Engineer: How does a nanobody grip a stretch of strand where greasy side chains sit beside acidic ones? The target is a surface-adhesin protein E-like domain-containing protein from unclassified Betaproteobacteria.

Target sequence: MKLIYFCCLLVFYSKAFAEWRQITKDDEKIYFVESNFIVPHLNDRRMAKELHELRNISEDGVTSLRIRSEFNCKMKETRILAMDKVAGEMGVGKIISFQEEPSEWESINNDKSRNEVLNFVCSK

Starting nanobody, numbered sequentially: EVQLVESGGGLVQTGDSLRLSCAASGSIIGISSSAWFRQAPGKQRELVARVSRSGSIDYADFAKVRFTISRDTAKQTVYLQMSSLRPEDTAVYYCAVNYRGTTYWGQGTQVTVSS

The two are predicted to dock like this:
């Protein structure tokens, strides 16, 4: 098999990778959003996929979080719909625990990083 | 208050099949997310397969072809059907259920696959 043909086969065989856009960072983590999967909802809400890259490995080996979130753009609130805790950078690696129960709505007042994420998500 | 009990592990040979079972106390299967994880000695725990509350199924890449997760709400049991077993599948397999914001873990069942 020729190298050029082999590269084309690899592209077809590979699963689509998420396109993570870095939004901001703070002392604890770097915040990403998958910009192609922001889904509008009724009442000025958005569903989005977030990725948090942790600056420090947790005790259980978590280095990144893949998060499905909902944002209330009017009330400036967010909640987690689902979360995967991953041992691996950029959400690539072993899932070592997960949560699929929606969290309570949380106000993001006074949180600069989360406000930047909300502003990005809600601009779409 | 949720208790999970795994069974069905054991020693098998390469190419064999096994079915793992996870019996849940109470009537939570069908209204919770269920999963199988595994952990080999000296390795990080990893997701094998999960089924969401709504019934959506997700598999780790190594499991997609060879393993099938299912659940039986009448028996309150979650299953992992494993086929074409390989030595690298040797691990303790854990059942997990995410219910009302808490993840409950079973005690684990050992699966050992010899050459």
């Amino acid at each position: 098999m020729k190298l050029i043909y082999f590269c084309c086969l690899l592209v077809f065989y590979s699963k689509a990778f998420a396109e993570w856009r870095q939004i901001t960072k703070d002392d604890e983590k770097i915040y990403f959003v998958e910009s192609n999967f922001i889904v509008p909802h009724l009442n000025d809400r958005r569903m989005a996929k977030e990725l948090h890259e942790l600056r420090n490995i947790s005790e259980d080996g978590v280095t990144s979080l893949r998060i499905r979130s909902e944002f209330n753009c009017k009330m400036k609130e967010t909640r987690i719909l689902a979360m995967d805790k991953v041992a691996g950078e950029m959400g690539v690696g072993k899932i070592i625990s997960f949560q699929e129960e929606p969290s309570e709505w949380e106000s993001i007042n006074n949180d600069k990083s989360r406000n930047e994420v909300l502003n990005f998500v809600c601009s779409k | 208050e949720v208790q999970l009990v795994e069974s069905g592990g054991g020693l098998v040979q390469t190419g064999d099949s096994l079915r793992l079972s996870c019996a849940a106390s109470g009537s939570i299967i069908g209204i919770s997310s269920s999963a199988w994880f595994r952990q080999a000695p000296g390795k990080q725990r990893e997701l094998v397969a999960r089924v969401s509350r709504s019934g959506s199924i997700d598999y780790a890449d190594f499991a997609k072809v060879r393993f099938t997760i299912s659940r039986d709400t009448a028996k309150q049991t979650v299953y992992l059907q494993m086929s074409s077993l390989r030595p690298e599948d040797t691990a303790v397999y854990y059942c997990a259920v995410n219910y009302r914001g808490t993840t409950y873990w079973g005690q684990g069942t050992q699966v050992t696959v010899s050459s």

Analyst: It has to cover nonpolar surface while satisfying charges and backbone groups. Initially, the binder's framework lies along target I95 to F98, while CDR1 and CDR3 reach target E100. Every structure here, and every gain, loss or tie, is a computational estimate rather than a measurement.

Engineer: Binder T102, in CDR3, has no stable target contact. What does T102→A do to binding?

Analyst: It is predicted to strengthen binding, so this mutant becomes the parent. Alanine only grazes target Q99, which hardly explains the gain.

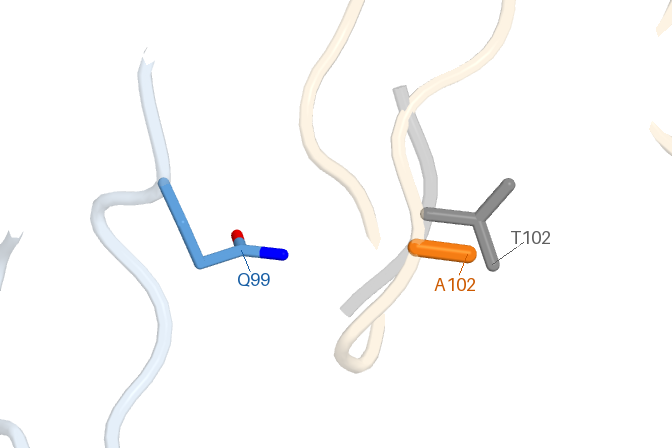
T102→A beside target Q99, with the old side chain gray, the new one orange and target residues blue. Only one of the repeated predictions is pictured each time, with dashes for its possible hydrogen bonds; the description keeps to bonds found in a majority of the models.

Engineer: Binder N98, in CDR3, hydrogen-bonds to the backbone of target F98 and E100 and rests against target F98 and Q99. Does binding survive N98→V intact?

Analyst: No, predicted binding weakens sharply, and no reliable pose emerges. Valine lacks the amide that probably anchors this loop.

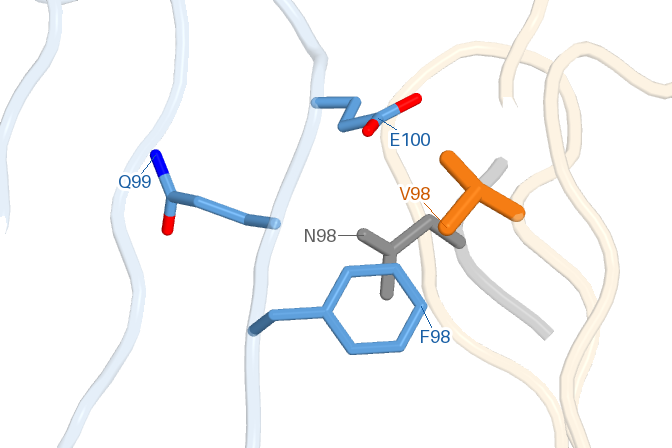
N98→V beside target F98, Q99 and E100.

Engineer: Up, down, or flat: binding after N98→K, replacing that same amide?

Analyst: Far down in the prediction, again without a trustworthy pose. Lysine can donate hydrogen bonds, but presumably lacks asparagine's short reach and geometry.

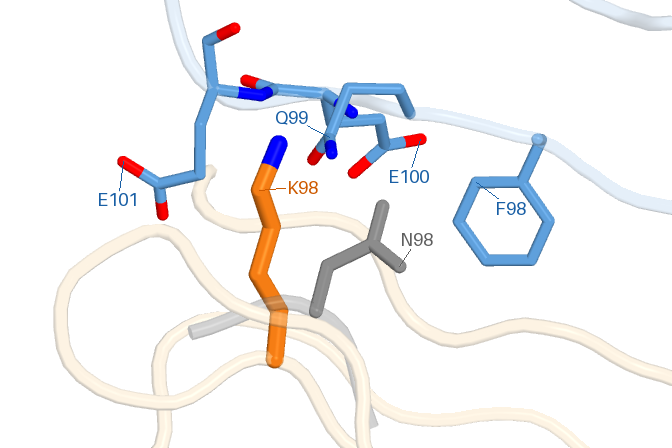
N98→K, overlaid on the parent's pose, beside target F98, Q99, E100 and E101.

Engineer: Binder I57, in CDR2, makes no lasting contact, and Y99, in CDR3, brushes target E101. What does I57→A/Y99→L do?

Analyst: It strengthens modelled binding, and both mutations carry forward. Their own contacts are unchanged, but in CDR1, S32 now hydrogen-bonds to and presses against target E101, and S33 meets target F98. The loops may settle better, though neither mutation can be credited alone.

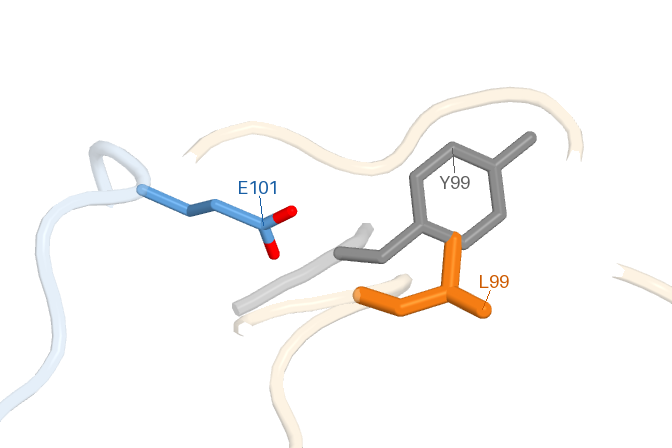
Y99→L beside target E101.

Engineer: Binder S52, in CDR2, just reaches target E100. Does binding survive S52→R intact?

Analyst: Yes, and it is predicted to improve, giving a new parent. Arginine lies against target E100 and forms a salt bridge, probably spanning a gap serine cannot.

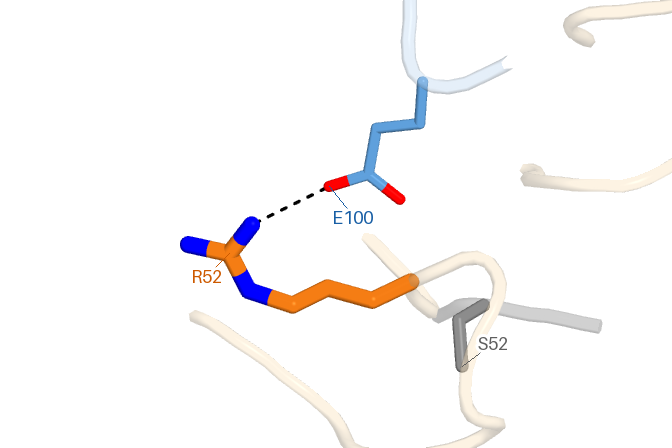
S52→R beside target E100.

Engineer: Binder S33 sits against target F98. Up, down, or flat after S33→V?

Analyst: Up, by prediction, and valine stays. It contacts both target F98 and E100, plausibly offering more nonpolar surface to the aromatic ring and glutamate's carbon stem.

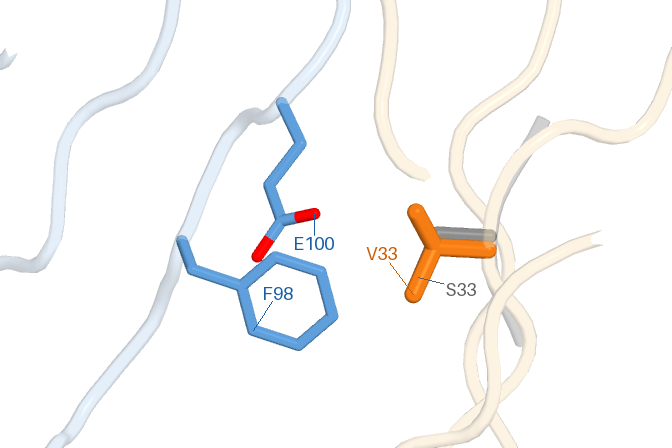
S33→V beside target F98 and E100.

Engineer: Binder A102 now grazes target Q99 and E101. What does the reversal A102→T do?

Analyst: Nothing notable; predicted binding holds steady, and the parent keeps alanine. Threonine only brushes target E101. Alanine's earlier advantage apparently depends on the surrounding sequence.

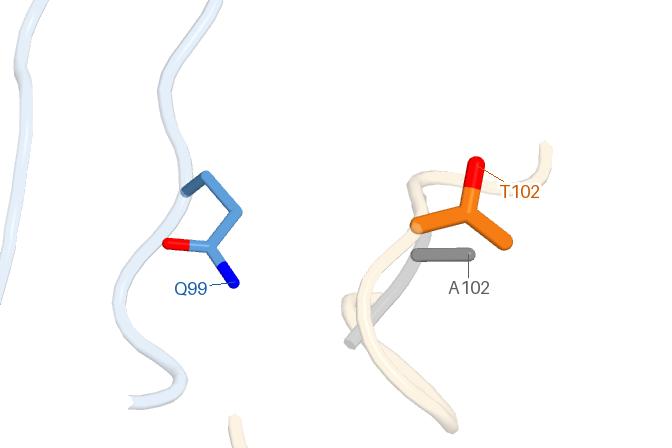
A102→T beside target Q99.

Engineer: Does binding survive A102→H intact, given those light contacts?

Analyst: Yes, intact in the model, and the parent stands. Histidine also just skims target E101, so its ring seems to add little.

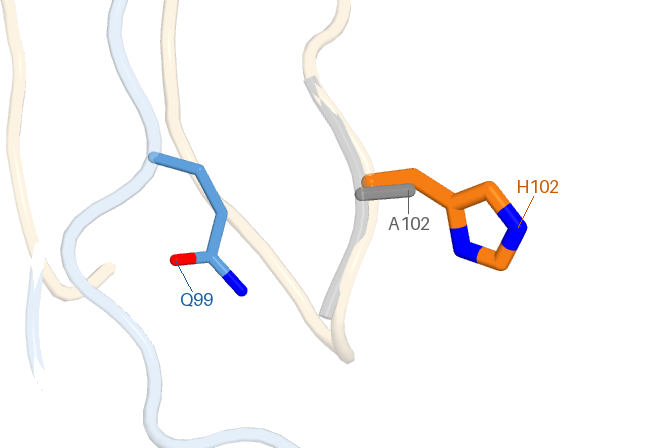
A102→H beside target Q99.

Engineer: Binder R100, in CDR3, makes a backbone hydrogen bond to target E101. Up, down, or flat after R100→K?

Analyst: Flat, as computed, so arginine remains. Lysine preserves the bond and the charge, and a backbone contact probably cares little about this swap.

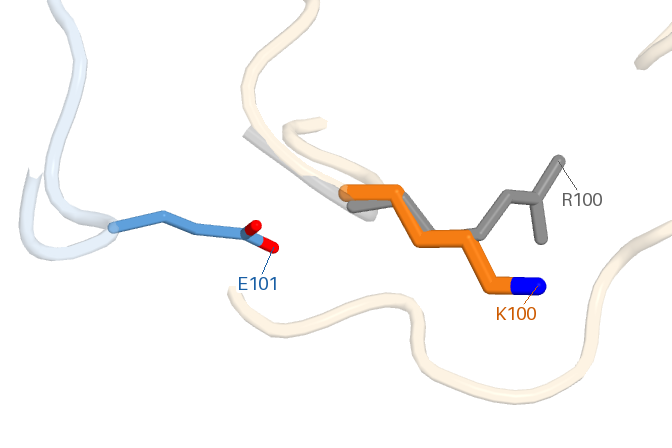
R100→K beside target E101.

Engineer: Binder R52 salt-bridges target E100, and L99 has a backbone hydrogen bond to target E101. What does R52→Q/L99→I do?

Analyst: It greatly weakens predicted binding, leaving no dependable pose. Glutamine removes the charge, and isoleucine's branching near the backbone may strain CDR3, but the effects cannot be separated.

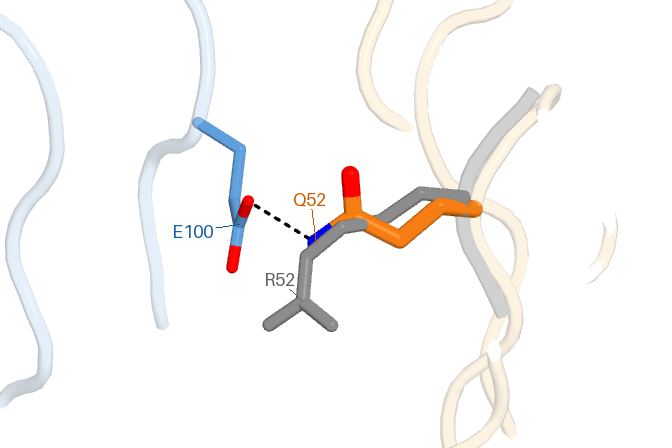
R52→Q beside target E100.

Engineer: Does binding survive L99→E intact, at that backbone contact with target E101?

Analyst: No, it is expected to weaken substantially. The new acid sits near target E101, and binder S32 loses its hold there. Binder R53 gains a salt bridge to target E101 and R52 leans on target E100, but repulsion likely outweighs both.

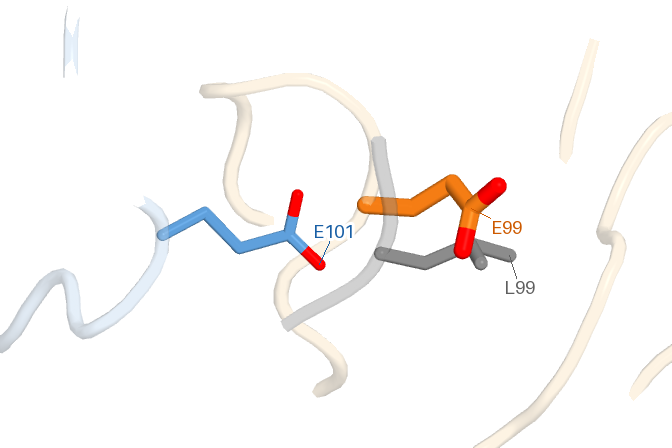
L99→E beside target E101.

Engineer: Binder N98 retains its bonds to the target backbone and touches target F98, Q99 and E101, while L99 bonds to target E101. Up, down, or flat after N98→Y/L99→F?

Analyst: Steeply down in the model, with no credible pose. The rings may crowd the loop, though losing asparagine could suffice, judging by the single mutants.

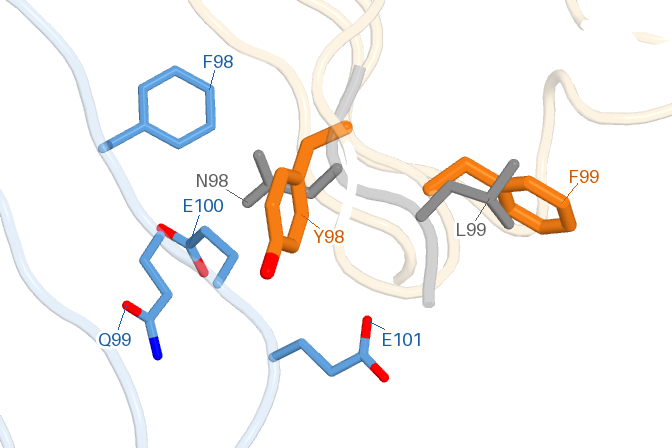
N98→Y/L99→F beside target F98, Q99, E100 and E101.

Engineer: What does A102→L do, where alanine skims target Q99 and E101?

Analyst: Predicted binding holds steady, and the parent is unchanged. Leucine makes the same glancing contacts, suggesting a tolerant position at the rim.

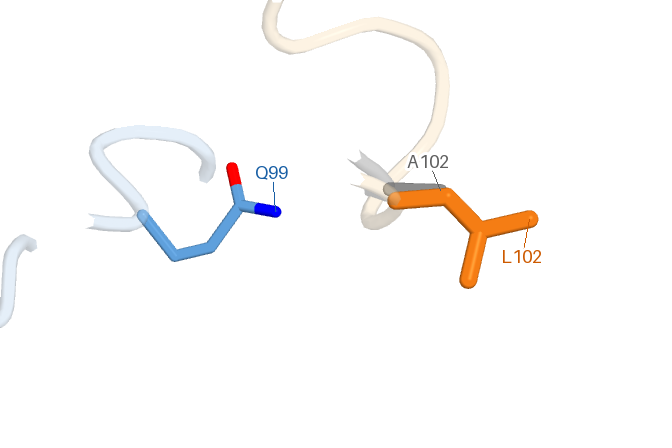
A102→L beside target Q99.

Engineer: Does binding survive R52→K intact, at the salt bridge to target E100?

Analyst: No, computed binding drops heavily. Lysine keeps the bridge, yet binder L99 loses its backbone bond to target E101. Charge alone seems insufficient; arginine's broad, flat guanidinium may hold the acidic loop in a better position.

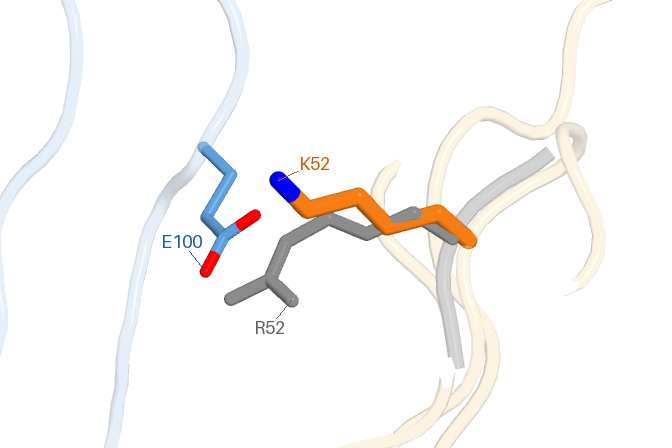
R52→K beside target E100.

Engineer: Binder R52 pairs with target E100, and N98 bonds to the backbone of target F98 and E100. Up, down, or flat after R52→D/N98→E?

Analyst: Far down, by prediction, and no convincing pose appears. Both interactions are disturbed while acids are placed near an acidic loop, so either mutation might be responsible.

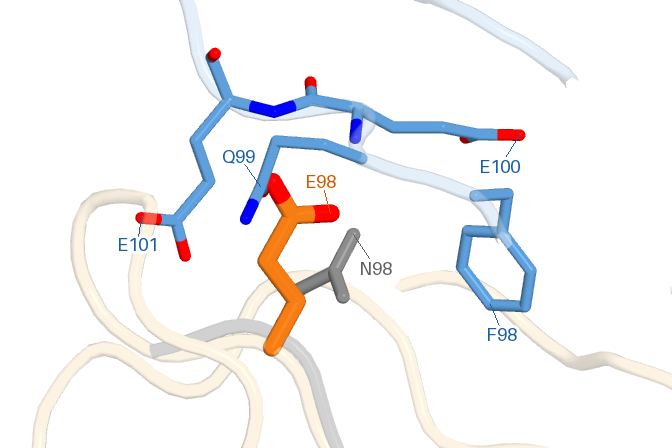
N98→E, overlaid on the parent's pose, beside target F98, Q99, E100 and E101.

Engineer: Alongside N98's bonds to that strand, binder G101 in CDR3 makes backbone hydrogen bonds to target Q99 and E101. What does N98→L/G101→Y do?

Analyst: It weakens modelled binding markedly. Leucine touches target F98, Q99 and E100 without hydrogen bonding. Tyrosine keeps the bond to target E101, covers target E101, P102 and S103, and bonds to the P102 backbone, but the bond to target Q99 disappears. Binder L99 and T103 also lose their bonds to target E101 and F98, respectively. Extra packing apparently cannot replace that network, whichever mutation breaks it.

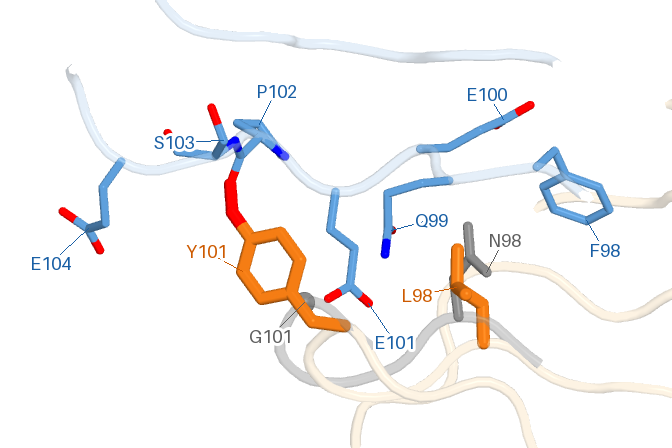
N98→L/G101→Y beside target residues F98 through E104.

Engineer: Binder S32 and L99 both hydrogen-bond to target E101, with S32 also pressed against it. Does binding survive S32→D/L99→W intact?

Analyst: No, it weakens in the prediction. Aspartate still touches target E101 but brings a like charge, and tryptophan merely grazes it. Losing both hydrogen bonds probably outweighs a salt bridge gained between binder E46 and target K94, though the mutations' shares are unknown.

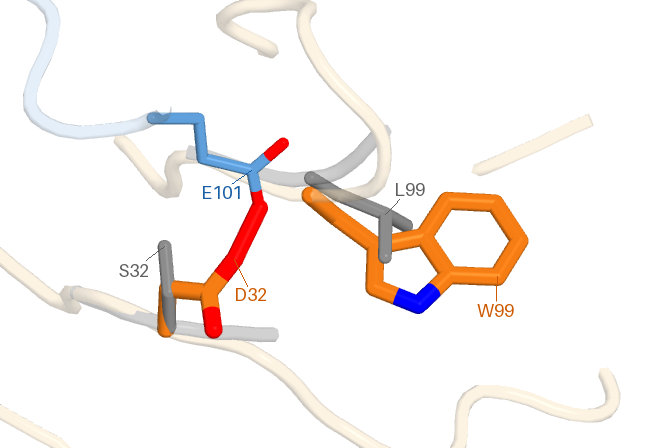
S32→D/L99→W beside target E101.

Engineer: Which design comes out best overall?

Analyst: The parent carrying S33→V/S52→R/I57→A/Y99→L/T102→A. Its predicted binding is far better than the start's, and its interface is modelled with confidence.

Final nanobody: EVQLVESGGGLVQTGDSLRLSCAASGSIIGISVSAWFRQAPGKQRELVARVRRSGSADYADFAKVRFTISRDTAKQTVYLQMSSLRPEDTAVYYCAVNLRGATYWGQGTQVTVSS

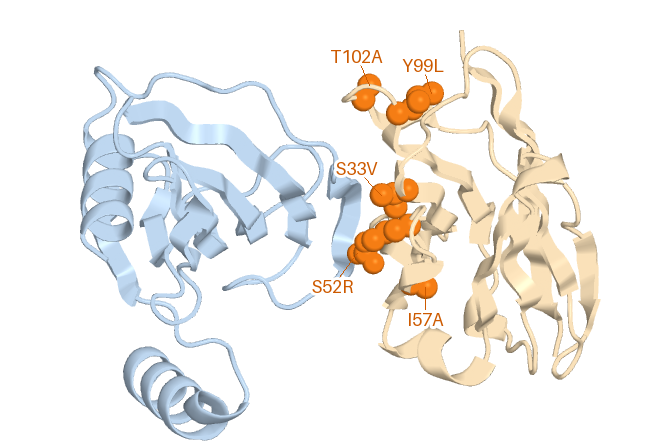
The final complex, with the target pale blue, the binder pale orange and side chains that differ from the start as orange spheres.

Engineer: So what does this target want from a binder?

Analyst: The predictions favor nonpolar cover for target I95 to F98, supplied by binder V33, A35, F37 and L47. Binder R45 and L47 hydrogen-bond to that strand's backbone, and R50 bridges target D84 and E100. Of these positions, only 33 is varied here.

They also favor asparagine at binder 98 for the target backbone, arginine at 52 for target E100, and a small hydrogen-bonding serine at 32 for target E101. CDR3 should keep the backbone bonds involving L99 to G101 and T103. Binder 100 accepts lysine, and 102 tolerates varied side chains. The things to avoid are replacing N98, treating lysine as equivalent to R52, placing acids near target E100 and E101, and trading backbone hydrogen bonds for bulk.